A binder for this site on a bacterial cytochrome c has to deal with two kinds of chemistry at once. The helices expose leucine, alanine and cysteine side chains, and among them lie lysines and arginines, whose charged tips sit on long hydrocarbon stems. Any side chain brought against this surface must make up for the water it displaces.

The target sequence: MKYGKLAAAAGLMLALAASHSMGQIQKGKTRPLETKVWMKAVNQNHCGALAKQLKEGITDDKGWADAAMHAQMLSESGHVLMADGRCPDKVWADAAKQLREASEATLASVTAKNLDKARTDFQNVLASCKGCHSVHRKK

The starting binder, a nanobody: EVQLVESGGGVVQPGGSLRLSCVASRIDNLLFIMAWYRQTPGNQRDWLATIALFEPPDYADSVKGRFTVSRDNAKNTVYLQMNSLRPEDTALYYCRDDFLNYWGQGTLVTVSS

The predicted pose of the binder on its target:
């Protein structure tokens, strides 16, 4: 809509805008990693594990170390999602930035063993996923 | 794959109450960000309420104070308690997994004499 009805014969990038969002999970431009494989192996796995830990509470040093590992992986995912031409628009870029920042905040709070703050910081991680999925993930 | 099933809709008089349920198909689904919407014929779905794991629920102004969203994680269920119902609340009510972008099929609520 915002990208307009473009009749330009020049073959502008917007000519493909009519099918933008098709295949919301994109393969990297030069590397073989499919973004959807990364989302399942990293985002879904670590986000699910961390959510479970924070919901149940963390009571030992191993648990806190595991939570920190999950937060680190989620922060790195925000970089991978921007890499190798994967980012198709501003919604994606904003979500990846929020993912990185919220995951770093979560890492800090789990490192401090502050469960309540970690829960709050992690909710911002989940919000980043919602923002991107509403545009780039088909049901 | 997540499937969402709403229930609890029905016919109720103005001023009455109903409790809607939304059950997710997987027992270990954490229901990260869940929401309720409603739709009248010919209109877009209107957001009503959102419940997330670690934030207070959020509500549309039109239902704030009358509707309450809650969860029972042991049952993999989200609820919408609707009080002080009005004829304009008549609609098809949908549960949505806002995290994964999945919709339920809807449950009809009719508020009439």

Numbering runs sequentially along each chain and follows no antibody scheme. Every structure and binding outcome here is computed, and none is measured. Mutations are always in the binder, and each variant is compared with the parent, the best design so far.

At the start, the binder's CDR1 and CDR2 loops lie against the target's helices, while CDR3 reaches along to the loop carrying the target's Arg137.

We begin with Leu30Ala/Phe54Glu, and the predicted outcome is a loss of affinity. In the parent, Leu30 of CDR1 rests on the target's Ala51 and Lys52. Phe54 of CDR2 nestles among the target's Leu54, Lys55, Arg119, Phe122 and Gln123. The variant cannot be placed reliably, but both mutations remove hydrophobic surface, and the nearby positive charges evidently do not compensate.

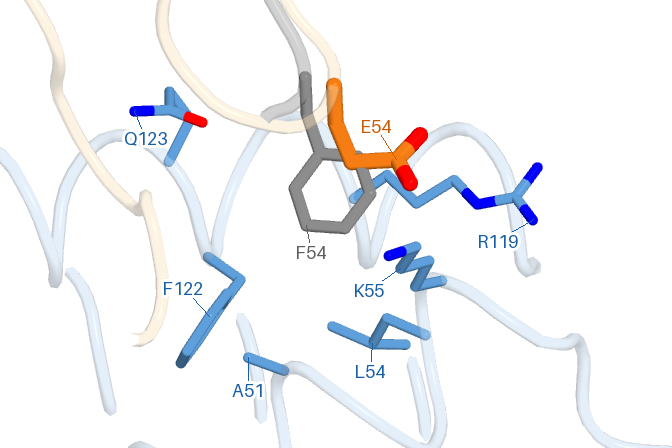
Phe54Glu laid onto the parent's pose near target Leu54, Lys55, Arg119 and Phe122, with the old side chain gray, the new one orange and target residues blue. Here and below, any dashes link polar atoms that lie close in one sampled model; a bond that most other predictions lack is treated as absent in the text.

For Leu53Asn/Phe99Tyr, modelled binding is far weaker than the parent's. Both original residues touch the target's Leu126, and Phe99 of CDR3 also covers its Cys129. No trustworthy pose emerges, though putting polar groups against this nonpolar patch is a plausible cost.

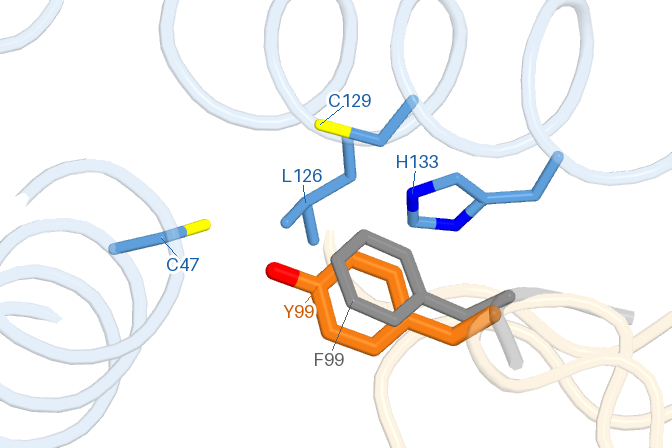
Phe99Tyr laid onto the parent's pose, with target Cys47, Leu126, Cys129 and His133.

The expected effect of Ile33Val/Phe54Tyr on engagement is a loss. Ile33 of CDR1 lies on the target's Leu126 and Lys130, and valine is a carbon shorter. Tyrosine adds a hydroxyl that the Phe54 site may not accommodate. With the pose uncertain, either could be responsible.

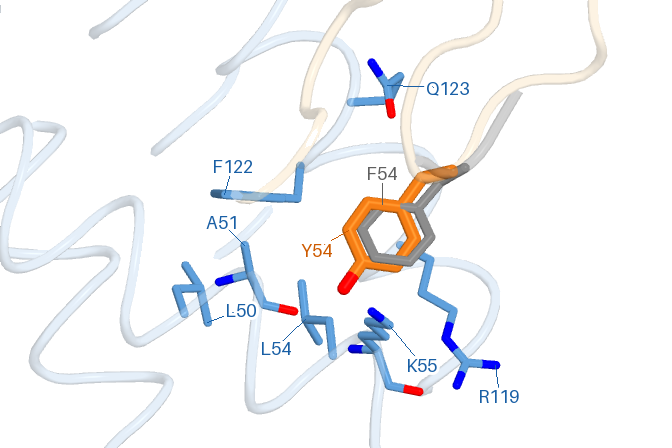
Phe54Tyr laid onto the parent's pose, with target Leu54, Lys55, Arg119, Phe122 and Gln123.

With Leu30Gln/Tyr102Arg, affinity is predicted to fall. Leucine gives way to a long polar side chain, and Tyr102 of CDR3, which only grazes the target's Arg137 and Lys139, becomes positive like them. Repulsion is a reasonable guess, but there is no dependable pose to check it against.

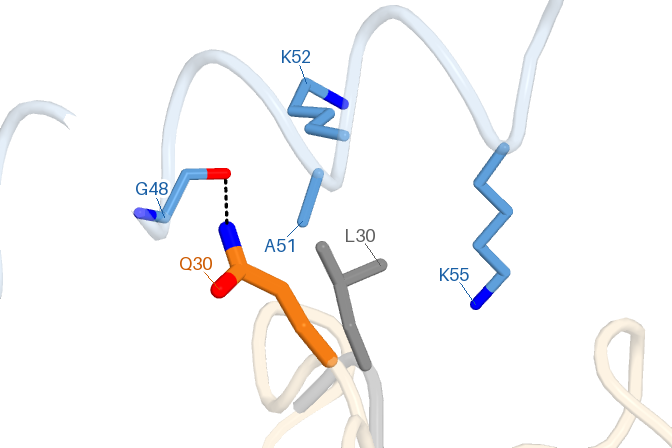
Leu30Gln beside target Gly48, Ala51, Lys52 and Lys55.

Next is Ile33Tyr/Ala52Pro, whose computed binding is stronger than the parent's. Tyr33 keeps the contacts with the target's Leu126 and Lys130, extends over Ala127, and hydrogen-bonds to Gln123 and the Ala127 backbone. Pro52 in CDR2, like the alanine, hardly reaches Gln123. The binder's Phe99 and Asn101 gain contacts with the target's His133, while its Asp98 loses a salt bridge to Lys130. Tyrosine looks the likelier contributor, although proline may stiffen the loop. This variant becomes the parent.

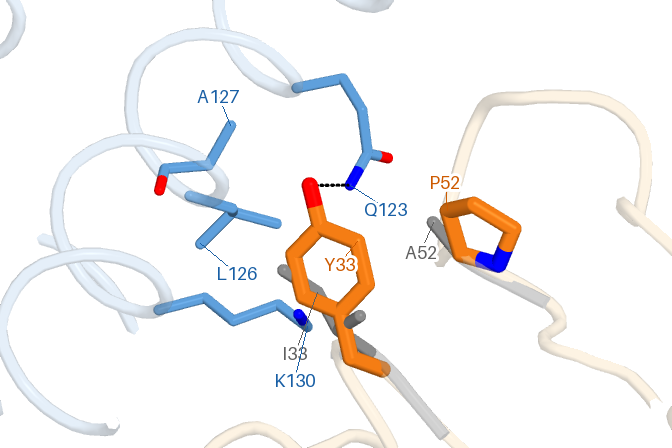
Ile33Tyr/Ala52Pro with target Gln123, Leu126, Ala127 and Lys130.

Asp98His/Phe99Glu brings a large predicted loss, and no credible pose. Asp98 scarcely touches the target, whereas Phe99 now packs against its Leu126, Cys129, Lys130 and His133. Burying a carboxylate there would probably be expensive.

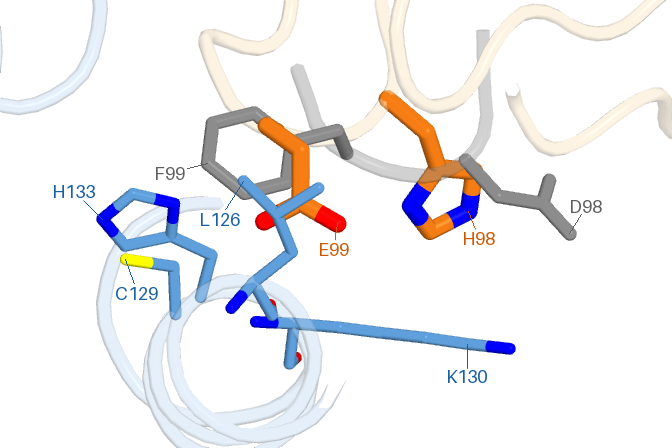
Asp98His/Phe99Glu with target Leu126, Cys129, Lys130 and His133.

Leu30Asn, on its own, is predicted to bind more strongly than the parent and is carried forward. Leucine leans on the target's Gly48 and Lys52, while asparagine only brushes Gly48, Ala51 and Lys55. These contacts do not explain the gain, though a small amide may suit a partly exposed spot.

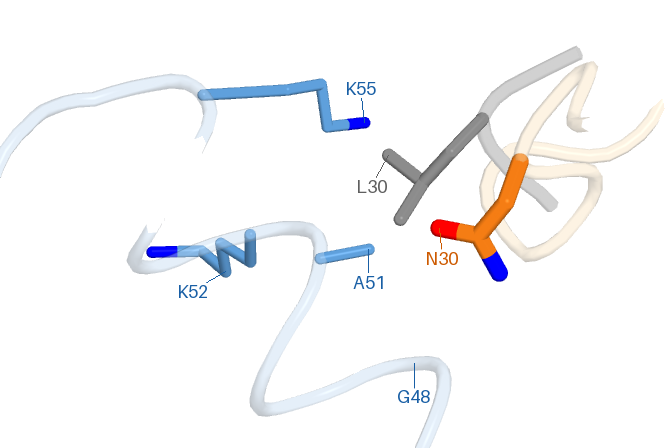
Leu30Asn beside target Gly48, Ala51, Lys52 and Lys55.

The modelled result of Asn29Glu/Leu100Phe is an improvement, and both mutations are kept. In CDR1, Asn29 has no steady contact, and Glu29 just reaches the target's Lys55. In CDR3, Phe100 preserves leucine's packing and backbone hydrogen bond with the target's Arg137. Charge attraction or an aromatic face against arginine could each help, and we cannot separate them.

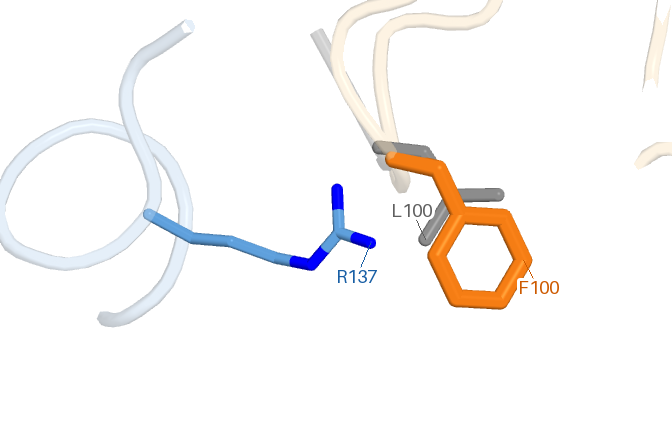
Leu100Phe beside target Arg137.

For Tyr33Asp/Phe100Asp, the prediction is a steep drop in affinity, with no reliable placement. The rings that lie against the target's Lys130 and Arg137 both become short acids. Opposite charge appears to be a poor substitute for packing along those side chains.

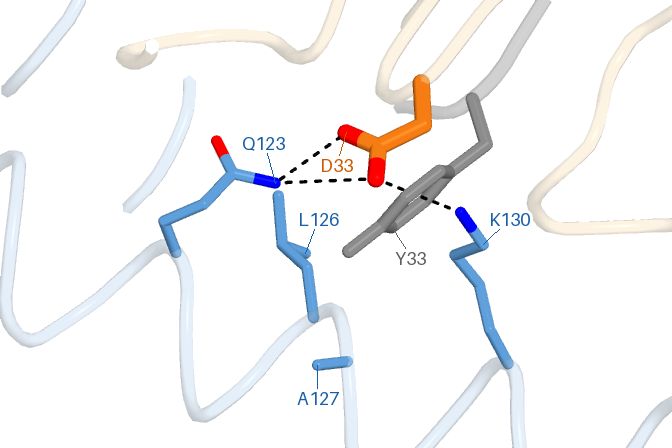
Tyr33Asp with target Gln123, Leu126, Ala127 and Lys130.

Tyr33Ile/Asn101Asp is expected to bind much more weakly than the parent. Isoleucine still meets the target's Leu126 and Lys130 but gives up Ala127 and the hydrogen bond to Gln123. Asn101 of CDR3 hydrogen-bonds to the backbone of the target's His133 and Arg137, and aspartate, lacking the amide donor, loses both bonds. The binder's Phe54 and Phe99 also shed some packing.

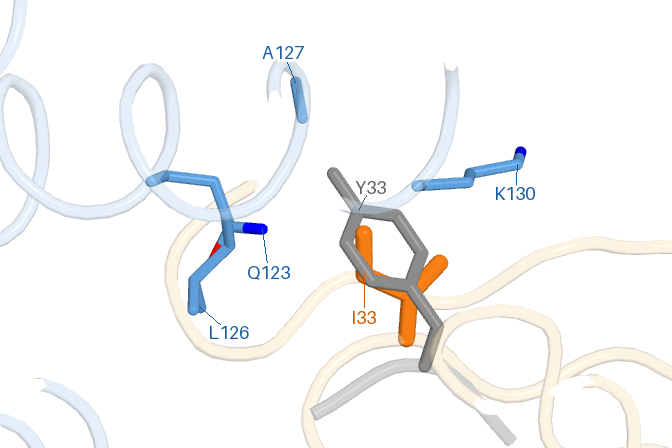
Tyr33Ile with target Gln123, Leu126, Ala127 and Lys130.

The computed effect of Glu29Trp/Phe32Trp is a large loss. Glu29 is peripheral, but Phe32 of CDR1 fits against the target's Cys47, Ala51 and Leu126. Tryptophan may be too bulky, although the variant yields no firm pose to show a clash.

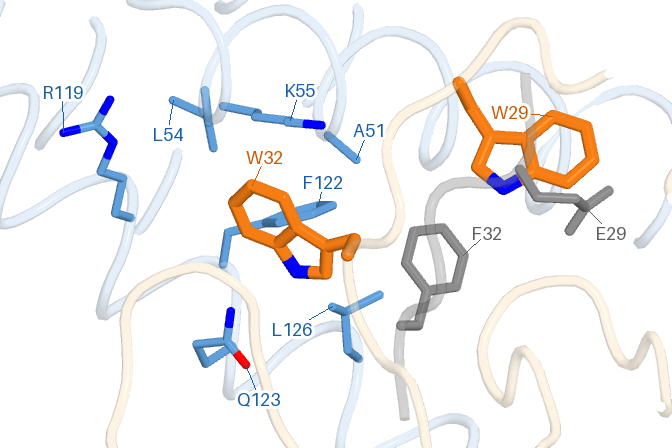
Glu29Trp/Phe32Trp with target residues including Ala51, Lys55, Phe122 and Leu126.

With Asp98Glu, predicted affinity is about unchanged, so the parent stays. The longer side chain turns a glancing contact with the target's Lys130 into packing and a salt bridge. Such a bridge may earn little because both charges are already well solvated by water.

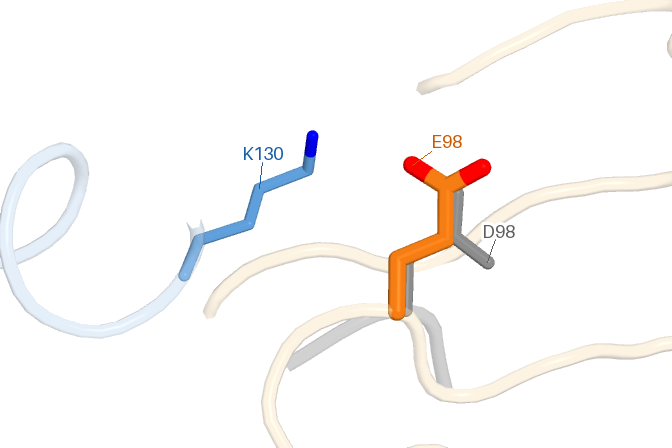
Asp98Glu beside target Lys130.

Modelled binding for Phe32Ser/Tyr33Phe is far below the parent's. Ser32 retains the target's Leu126 but loses Cys47 and Ala51. Phe33 packs as tyrosine does but cannot hydrogen-bond to the target's Gln123, and the binder's Phe99 slips off Lys130. The missing ring and the missing hydroxyl may both matter.

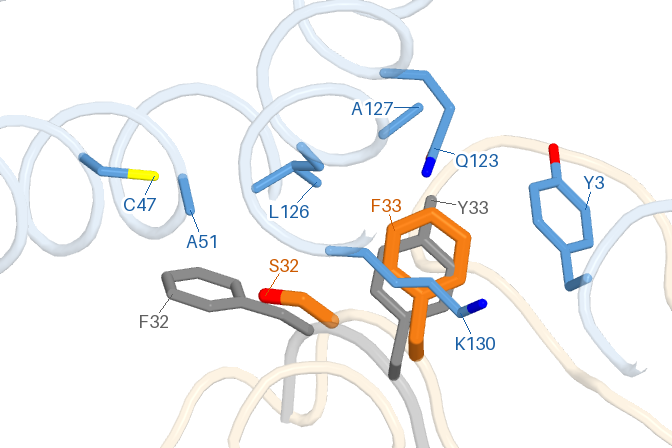
Phe32Ser/Tyr33Phe with target residues including Cys47, Ala51, Gln123 and Leu126.

Phe54Trp/Tyr102Gln is expected to cost a great deal of engagement, and its pose is unresolved. It enlarges the ring beside the target's Leu54 and Phe122 and replaces Tyr102, which by now hydrogen-bonds to the target's Arg137. Crowding or loss of that bond could be the cause.

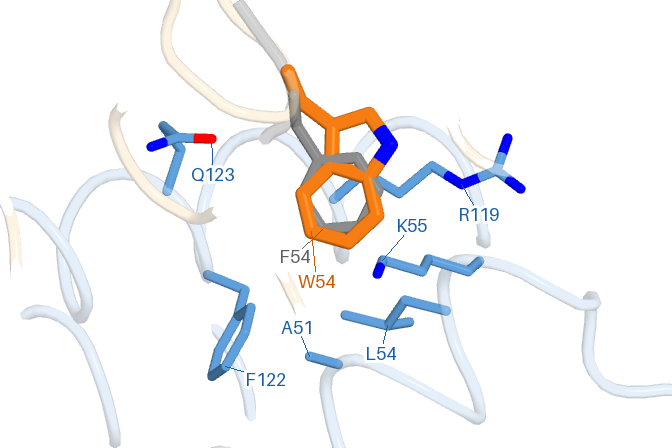
Phe54Trp with target Leu54, Lys55, Arg119, Phe122 and Gln123.

For Phe32Tyr/Phe99Met, the predicted outcome is a gain of affinity. Tyr32 keeps the ring's packing and adds a hydrogen bond to the backbone of the target's Gly48. Flexible, nonpolar Met99 still covers the target's Leu126, Cys129 and Lys130. It keeps the backbone bond to His133 but no longer packs there, and the binder's Phe100 takes up that contact. Neither mutation is tested alone, and the pair passes into the new parent.

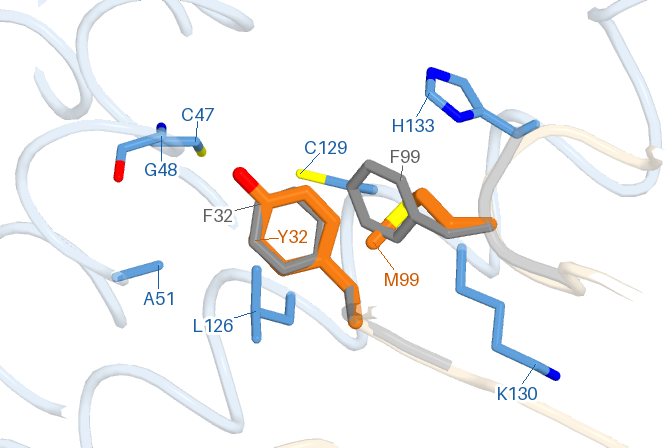
Phe32Tyr/Phe99Met with target Cys47, Gly48, Ala51, Leu126, Cys129, Lys130 and His133.

Tyr32Ile/Phe100Tyr has much weaker computed binding than the parent. Ile32 loses the target's Cys47 and the bond to Gly48, and the binder's Leu53 shifts from the target's Lys55 to Ala51. Tyr100 reproduces the phenylalanine's contacts, so suspicion falls mainly on position 32.

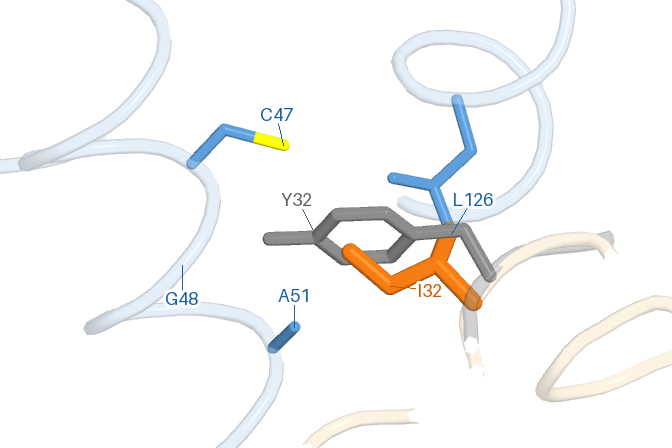
Tyr32Ile with target Cys47, Gly48, Ala51 and Leu126.

The predicted result of Tyr32Ala/Phe54Ala is a large loss, without a convincing pose. Both rings bridge the target's two helices, and methyl groups presumably leave that space unfilled.

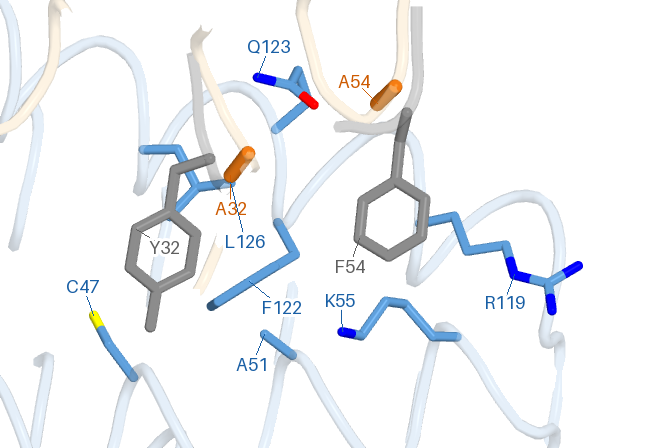
Tyr32Ala/Phe54Ala laid onto the parent's pose, with target residues including Cys47, Ala51, Phe122 and Leu126.

With Tyr33Asn/Glu55Thr, modelled affinity falls sharply. Asn33 keeps the hydrogen bond to the target's Gln123 and touches Leu126, but loses Ala127 and Lys130. Thr55 of CDR2 meets Gln123 as glutamate does. The binder's Pro52 gains packing on Gln123 while its Phe54 loses it, and its Asn30 leaves the target's Ala51. The hydrogen bond at 33 seems insufficient without the ring.

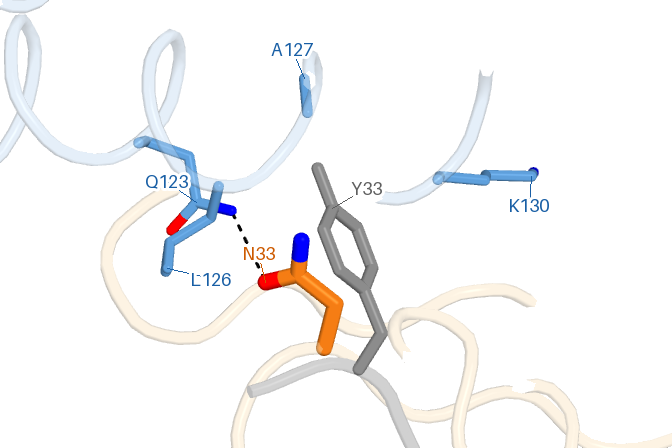
Tyr33Asn with target Gln123, Leu126, Ala127 and Lys130.

The best design overall is therefore the Phe32Tyr/Phe99Met variant, which also inherits Asn29Glu, Leu30Asn, Ile33Tyr, Ala52Pro and Leu100Phe. It is predicted to bind far better than the start, with moderate confidence in the interface.

Its sequence: EVQLVESGGGVVQPGGSLRLSCVASRIDENLYYMAWYRQTPGNQRDWLATIPLFEPPDYADSVKGRFTVSRDNAKNTVYLQMNSLRPEDTALYYCRDDMFNYWGQGTLVTVSS

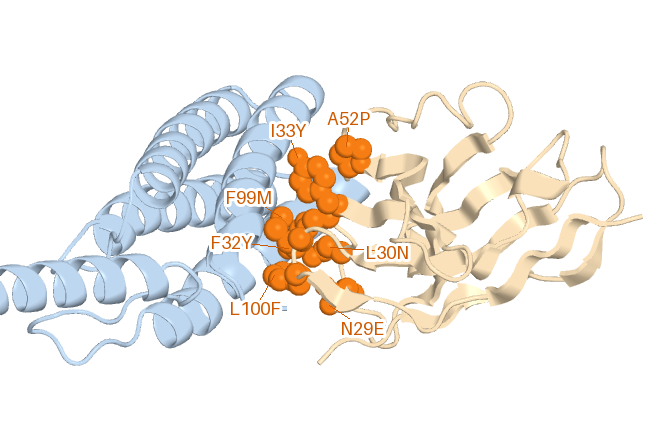
The final complex, with the target pale blue, the binder pale orange and side chains that differ from the start as orange spheres.

What does this target want? The predictions favor a hydrophobic core around its Leu126, edged with neutral hydrogen bonds. Binder positions 32 and 33 do best as tyrosines, packing with their rings while bonding to the target's Gly48 backbone and Gln123. Position 54 favors phenylalanine, since every variant replacing it fares worse, though always alongside a second mutation. Leu53 and a nonpolar residue at 99, methionine or phenylalanine, complete the core.

At the rim, the models favor asparagine at binder position 30, which in the final design hydrogen-bonds to the target's Gly48 backbone and Lys55. In CDR3 they favor Phe100 against the target's His133 and Arg137, with Asn101 and Tyr102 supplying hydrogen bonds there. They argue against shrinking the core rings, enlarging those at 32 or 54 to tryptophan, or trading packing residues for acids simply because the target carries positive charge.